Redesigning an antibody against a bacterial peptidase-domain protein

Our target is a Peptidase S24/S26A/S26B/S26C domain-containing protein from a Gammaproteobacteria bacterium.

Target sequence: MSDTDIKAQIEAELAQGSCAASELIALQVIGDSMEPEFKHGAIVVIDQDAVIRDRVYVLVMIEGGLALRQLLIEDERYIIQPLNDAYMHERQEVPQSALKGVIVQQTPPKGRRKDRIIYTYES

Starting antibody Fv, with its heavy (H:) and light (L:) chains each numbered sequentially: VH: DVHLQESGPGLVKPSQSLSLTCYVTGYSITSGASWTWIRQFPGNKLEWMGYIRSDGDAAYNPSLKNRISITRDTSKNQFFLKLNSVTAEDTASYYCAARIITPYDYRAYWGQGTTLTVSS VL: QIVLTQSPAIMSASPGEKVTLTCSASSTEDYINVYWYQQKPGSSPKLWIYSDDILASGVPARFSGSGSGTSYSLTISSLEAEDGASYFCHQLLMGPHTFGGGTKLEIK

A model of the two together, with the target as the first chain:
């Protein structure tokens, strides 16, 4: 199963808001907007039903399509931001419905199972 | 504390529909979690049947897609399984379960299960 | 859909022995996680190990998990009588959830 095939299938399912058989989603990171934490080519695993909390990393629908961002929750407002300072102009408020899931795992580019990071978001 | 409990008829005749209720306490079914039905056949094999998401969308095992419906009632904090056109092969113990992943913890909760027998 | 295969279906061992239960996945992707459940007769399954190797709350330290390639294992370093149970592996990535067929661990 190629990354392209996974990405296209997942985007169609999320765009429709329909039930997919997949509870967890694997996506490849494109670009450097989430560096240094997520590098281009990393594989992230997203839980579509994880509890949304301040400072988690999210899959979010924005005008240009699906993106990966850090979520900030301020006074019941949902604000997303890139981690790379060069992209701070992409910080924006979104409705809760734009949040499609929480990143719970990554495997760095060319990484193996032993190199994965499990996100518990403690402290 | 989160608690799940199944309720259903115990015995269903072939070709009829099975309906089960999962009663949830200690956690809102509209909060982040997956709300799942799993069955266990004689011989202990487990089968994921499907789930309903906290936002109300459901997904099903393709092997059951034409016969299964999972719904919820958020005012009662309950979710439901309907399985149509049952046969003896649907005889199993039926569990409702929740998978809850928070930033600090990963938890799975299962009800105690309810046995369904399909018999004339 | 990812198929999980557990073998053998029944395993016997004596207290104090090291026991390893295995689960083979049909997918070669390194980002797939396997979960393990323990089920005693008359009870529902309980989450035992998640993300291949993280013990669920309350699980004794004699248990460990691992994953490499398509092979995942649950190991009991020194078997105790209370460990007699059926153990199931489970995954929920990309497609419907699947379970292994289980291994029943019997205490001699």
């Amino acid at each position: 199963m190629s990354d392209t095939d996974i990405k296209a299938q997942i985007e169609a399912e999320l765009a429709q808001g329909s039930c997919a058989a997949s509870e967890l989603i694997a996506l490849q990171v494109i670009g450097d907007s989430m560096e240094p934490e997520f590098k281009h080519g990393a594989i992230v695993v997203i839980d579509q039903d994880a509890v949304i909390r301040d400072r988690v990393y999210v899959l979010v629908m924005i005008e240009g399509g699906l993106a990966l961002r850090q979520l900030l929750i301020e006074d019941e407002r949902y604000i997303i931001q890139p981690l790379n300072d060069a992209y701070m102009h992409e910080r924006q408020e979104v409705p809760q419905s734009a949040l499609k899931g929480v990143i719970v795992q990554q495997t760095p580019p060319k990484g193996r199972r032993k190199d994965r990071i499990i996100y518990t978001y403690e402290s | 504390d989160v608690h799940l409990q199944e309720s259903g008829p115990g015995l269903v005749k072939p070709s009829q529909s099975l309906s089960l209720t999962c009663y949830v306490t200690g956690y809102s079914i509209t909060s982040g979690a997956s709300w799942t039905w799993i069955r266990q056949f004689p011989g202990n094999k487990l089968e994921w049947m499907g789930y309903i998401r906290s936002d109300g969308d459901a997904a099903y095992n393709p092997s059951l897609k034409n016969r299964i419906s999972i719904t919820r009632d958020t005012s009662k904090n309950q979710f439901f399984l309907k399985l149509n056109s049952v046969t003896a092969e649907d005889t199993a113990s039926y569990y409702c379960a929740a998978r809850i992943i928070t930033p600090y913890d990963y938890r799975a909760y299962w009800g105690q299960g309810t046995t369904l027998t399909v018999s004339s | 859909q990812i198929v999980l295969t557990q073998s053998p279906a029944i395993m016997s061992a004596s207290p104090g022995e090291k026991v390893t239960l295995t689960c083979s996945a049909s997918s070669t992707e390194d980002y797939i996680n396997v979960y393990w459940y323990q089920q005693k007769p008359g009870s529902s399954p309980k989450l035992w190990i998640y993300s291949d190797d993280i013990l669920a709350s309350g699980v004794p330290a004699r248990f460990s998990g691992s994953g490499s390639g398509t092979s995942y294992s649950l190991t009991i370093s020194s078997l105790e009588a209370e460990d007699g149970a059926s153990y199931f592996c489970h995954q929920l990535l990309m497609g419907p959830h699947t379970f292994g067929g289980g291994t029943k661990l019997e205490i001699k």

Every structure and effect we discuss is a computational prediction about the interface, not a measurement.

Predicted affinity following H:I101R + L:S51I turns out higher. In CDR-H3, the arginine keeps the isoleucine's backbone hydrogen bond with target V51 (target residues carry no prefix) and also lies against A50 and V104. In CDR-L2, the serine's backbone bond to R116 gives way to isoleucine resting on I118. Both add nonpolar contact, so either could be responsible. We carry both forward as the best design so far.

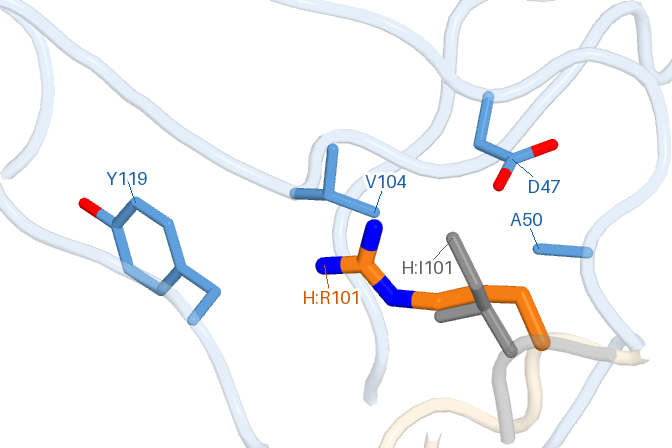
H:I101R near D47, A50 and V104, with the old side chain gray, the new one orange and target residues blue. These views use one predicted model apiece and draw its polar contacts as dashes; the text counts only contacts that most of the models share.

H:A59D + L:M94F makes modelled binding weaker. The aspartate in CDR-H2 shifts contact from A20 to A21. In CDR-L3, methionine lies against I6, I10 and I25 and shares a backbone bond with L24, whereas phenylalanine only grazes S22. Losing that hydrophobic contact may hurt, but so may the added charge. We keep neither mutation.

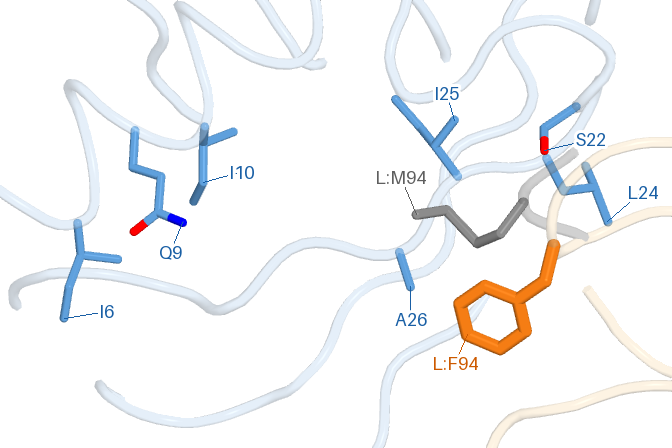
L:M94F with target I6, I10, S22, L24 and I25.

For H:G32H + L:N33R, the predicted consequence is a large loss. Histidine in CDR-H1 reaches D49 through I52, where glycine hardly makes contact, although H:R53 loses its salt bridge to D49. In CDR-L1, asparagine hydrogen-bonds to Q105 and R116. Arginine bonds to Q105 and T107, but brings positive charge close to R113 and R116. Repulsion is a plausible cause, and we drop the pair.

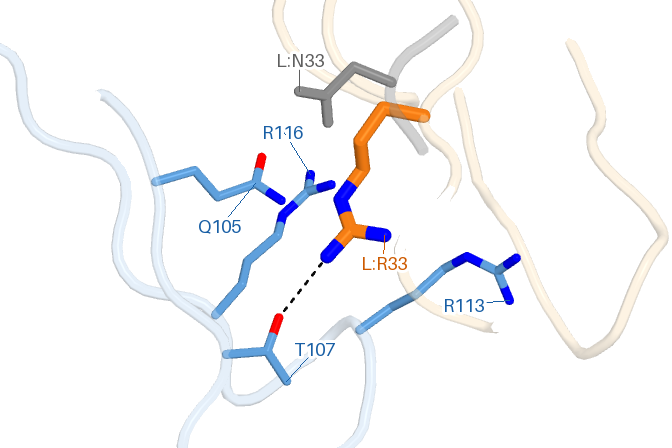
L:N33R among target Q105, T107, R113 and R116.

Computed affinity after L:N33F + L:M94L comes out lower. Phenylalanine touches L24, V45 and Q105 but cannot make the asparagine's side-chain hydrogen bonds. Leucine, though hydrophobic, loses the methionine's contacts, and the bridge from H:R53 to D49 goes again. Both replacements at L:33 give up the bond to R116, which suggests that a neutral, polar side chain suits this spot. This mutant is set aside too.

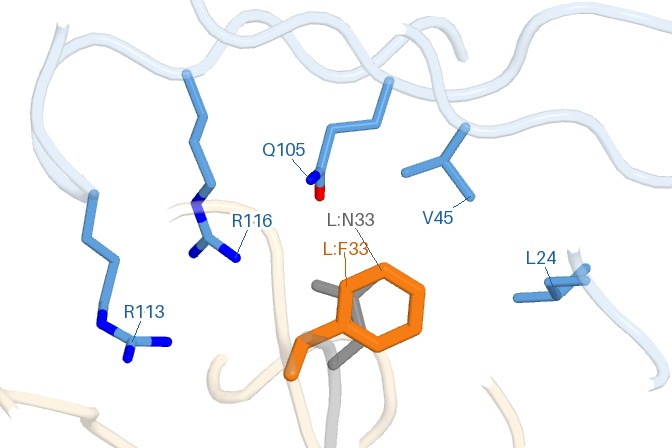
L:N33F with target L24, V45, Q105 and R116.

H:G32R + L:H97S strengthens predicted binding. The arginine extends along A50, V51 and I52 and hydrogen-bonds to the backbone of Q48 and A50, though neighboring H:A33 loses its backbone bond with D49. In CDR-L3, serine gives up the histidine's hydrogen bond to E23, and framework H:W48 forms one instead. Histidine at H:32 also added contacts, in a mutant that fared badly, so we cannot credit filling that space alone. This becomes the best design so far.

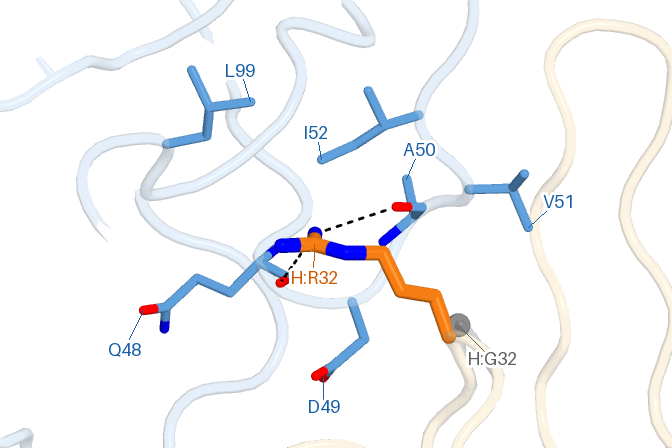
H:G32R beside target Q48, D49, A50, V51 and I52.

With H:R101K + L:L92F, the model shows a large loss in binding. Lysine keeps the V51 backbone bond and forms a salt bridge with D47, but lets go of A50 and V104, while H:R99 loses its own bridge to D47. Phenylalanine in CDR-L3 meets E23 and L24 just as leucine does. Positive charge alone seems insufficient at H:101, though the ring at L:92 may share the blame. We discard both.

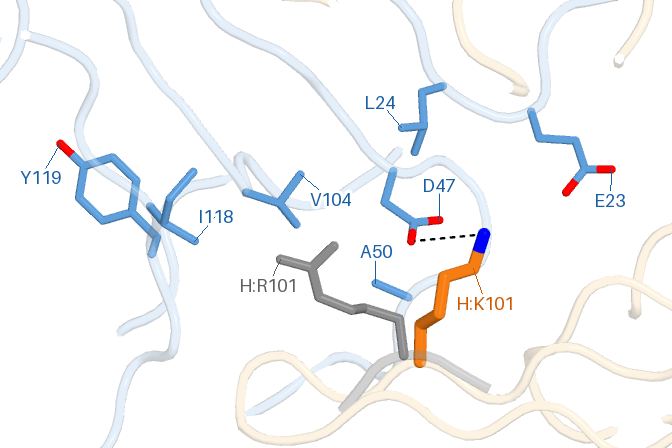
H:R101K with target D47, A50 and V104.

Predicted affinity following L:E29K + L:M94F is about unchanged. The glutamate in CDR-L1 only brushes R113, and lysine finds no lasting partner. Phenylalanine again loses the contacts with L24 and I25. Notice that the methionine in the current design already lacks I6 and I10, so there may be less to lose; alternatively, the two mutations offset each other. The best design so far stays as it is.

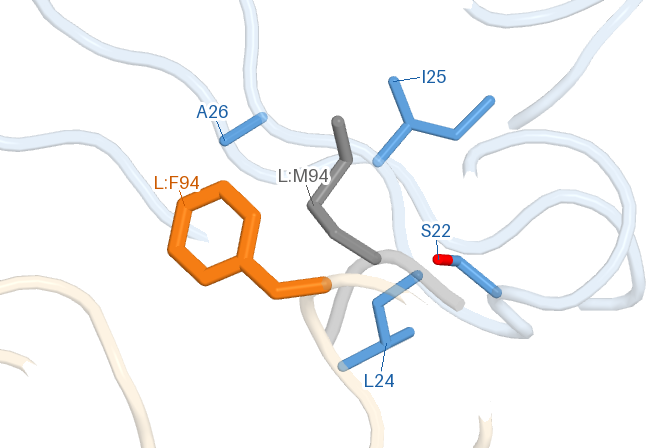
L:M94F near target S22, L24, I25 and A26.

H:Y51R + H:R101I weakens computed binding. The tyrosine in CDR-H2 hydrogen-bonds to the S22 backbone and lies against E23, whereas arginine scarcely reaches S22, despite the acid nearby. Returning H:101 to isoleucine retains A50 and the V51 bond but loses D47 and V104. Both positions shed contacts, either loss could explain the result, and neither mutation stays.

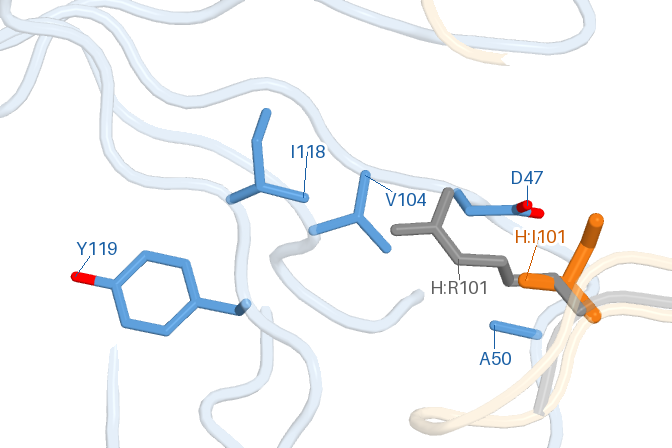
H:R101I with target D47, A50 and V104.

The predicted effect of L:G95L + L:S97Y on the complex is a large loss. Leucine touches A21 and S22, but the glycine's backbone bond to S22 disappears. Tyrosine reaches the backbone of E23, while H:W48 loses its bond to E23 and H:R99 its bridge to D47. Two bulky side chains in this part of CDR-L3 probably crowd the existing polar network. We keep glycine and serine.

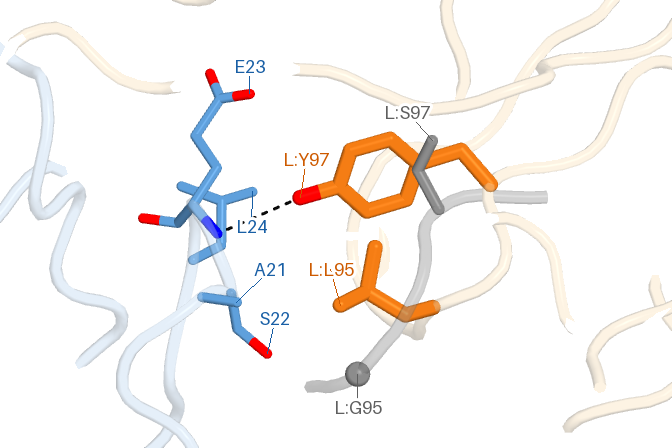
L:G95L + L:S97Y with target A21, S22, E23 and L24.

Modelled affinity after H:A59L + L:Y31W turns out lower. Leucine touches only A21, where alanine touches A20 as well. Tryptophan in CDR-L1 keeps the tyrosine's contacts with A26, I43 and Q105 but loses V45, and L:M94 comes away from L24 and I25. The larger side chains seem to fit less well, so we leave them behind.

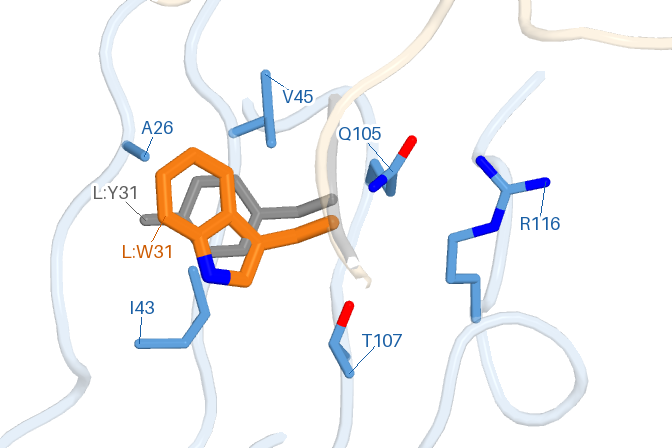
L:Y31W with target A26, I43, V45 and Q105.

H:R53I + L:S97L makes predicted binding much weaker. The arginine in CDR-H2 hydrogen-bonds to Q48 and pairs with D49; isoleucine can only rest against that acid. Leucine presses on S22 and E23, and the bonds from H:W48 to E23 and from L:G95 to S22 vanish, as they do in the mutant with tyrosine at L:97. Nonpolar groups appear to be displacing polar partners at both sites. We reject the pair.

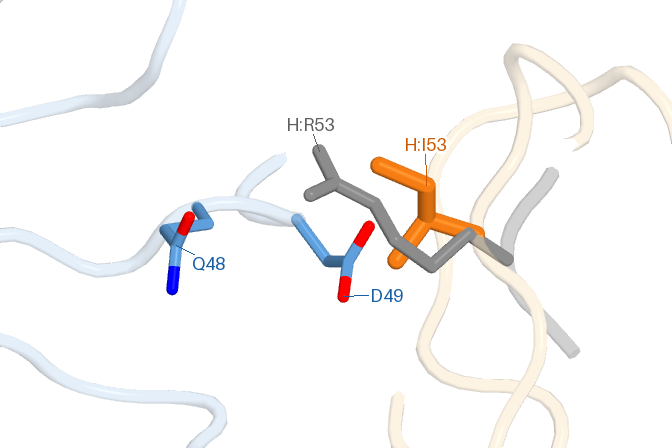
H:R53I beside target Q48 and D49.

For H:D57I + H:Y104G, the computed consequence is a gain. The aspartate in CDR-H2 only skims G17, and isoleucine has no persistent contact. In CDR-H3, tyrosine's contact with E122 is exchanged for a backbone bond between glycine and T120. Glycine's flexibility may let the loop settle there, although removing a negative charge could also help. Both mutations join the best design so far.

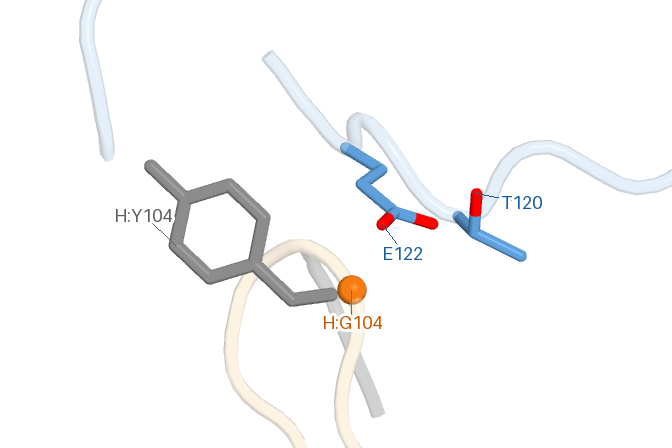
H:Y104G with target T120 and E122.

Predicted affinity following L:L92Y + L:P96L comes out lower. Tyrosine keeps the leucine's contacts with E23 and L24. Proline hardly touches A21, and its replacement has no stable partner. The contacts do not explain this result; a ring at L:92 or the loss of proline's rigidity might strain CDR-L3. We keep neither.

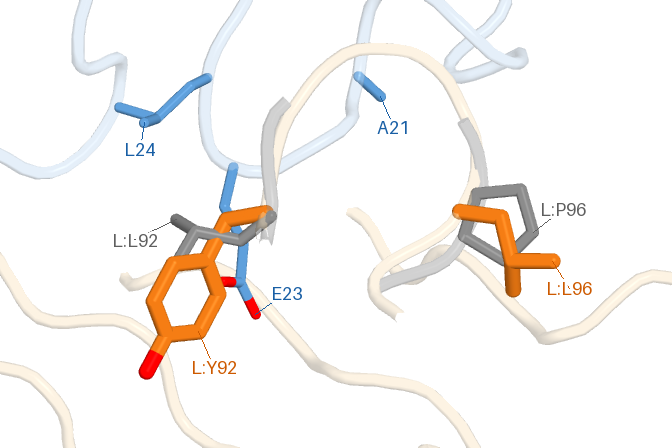
L:L92Y + L:P96L near target A21, E23 and L24.

H:P103G + L:D52E leaves modelled binding weaker. The proline in CDR-H3 sits against target R53 and Y121, which glycine merely brushes, and H:T102 slips off V51. Glutamate in CDR-L2 preserves the aspartate's salt bridges to R113 and R116. Losing the proline's ring therefore looks the likelier cause, and we drop both mutations.

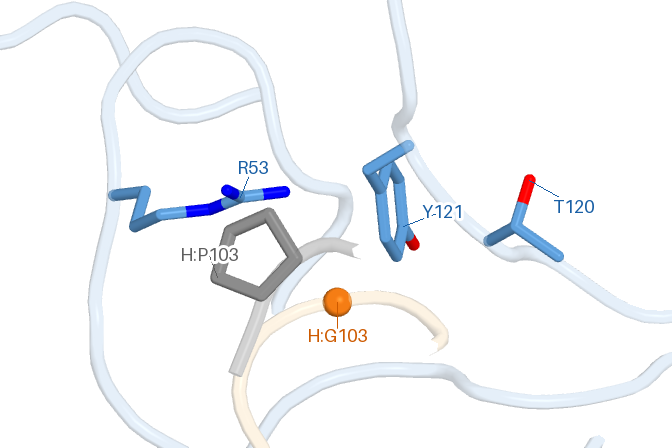
H:P103G with target R53, T120 and Y121.

Our best design overall carries H:G32R + H:D57I + H:I101R + H:Y104G + L:S51I + L:H97S. Its predicted binding is far better than that of the starting antibody, and its interface is modelled with confidence.

Final sequence: VH: DVHLQESGPGLVKPSQSLSLTCYVTGYSITSRASWTWIRQFPGNKLEWMGYIRSDGIAAYNPSLKNRISITRDTSKNQFFLKLNSVTAEDTASYYCAARIRTPGDYRAYWGQGTTLTVSS VL: QIVLTQSPAIMSASPGEKVTLTCSASSTEDYINVYWYQQKPGSSPKLWIYIDDILASGVPARFSGSGSGTSYSLTISSLEAEDGASYFCHQLLMGPSTFGGGTKLEIK

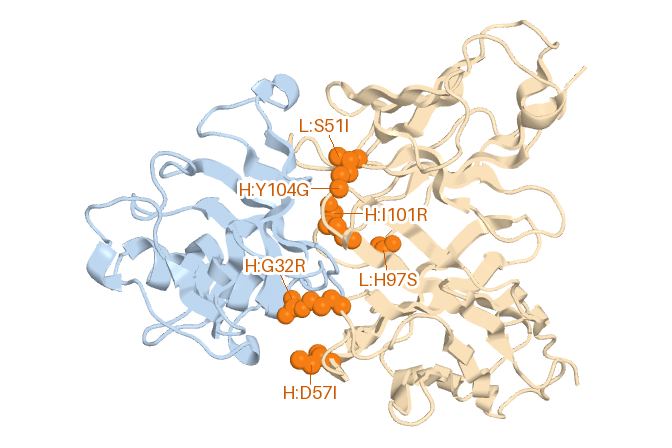
The whole final complex, with the target pale blue, the antibody pale orange and side chains that differ from the start as orange spheres.

So what does this target want? Every mutant changes a pair of residues, so these preferences are inferences. Around the acidic stretch at D47 and D49, the predictions favor arginines at H:32, H:53, H:99 and H:101, which combine polar bonds with contact along their length. At the basic patch of R113 and R116, they favor an acid at L:52 and a neutral hydrogen-bonding residue at L:33. Around S22 and E23, they favor polar partners at H:S34, H:W48, H:Y51 and H:R99, with room left by small residues at L:95 and L:97.

For the hydrophobic surface, the predictions favor L:Y31 against A26 and I43, leucines at L:92 and L:93 near L24, and isoleucine at L:51 against I118. Methionine at L:94 is a milder preference. CDR-H3 does best with proline at H:103 against Y121, followed by a glycine whose backbone meets T120.

The predictions argue against positive charge at L:33, bulky replacements at L:92, L:95 and L:97, larger residues at H:59, and trading an established hydrogen bond or salt bridge for nonpolar contact alone at L:33 or H:53.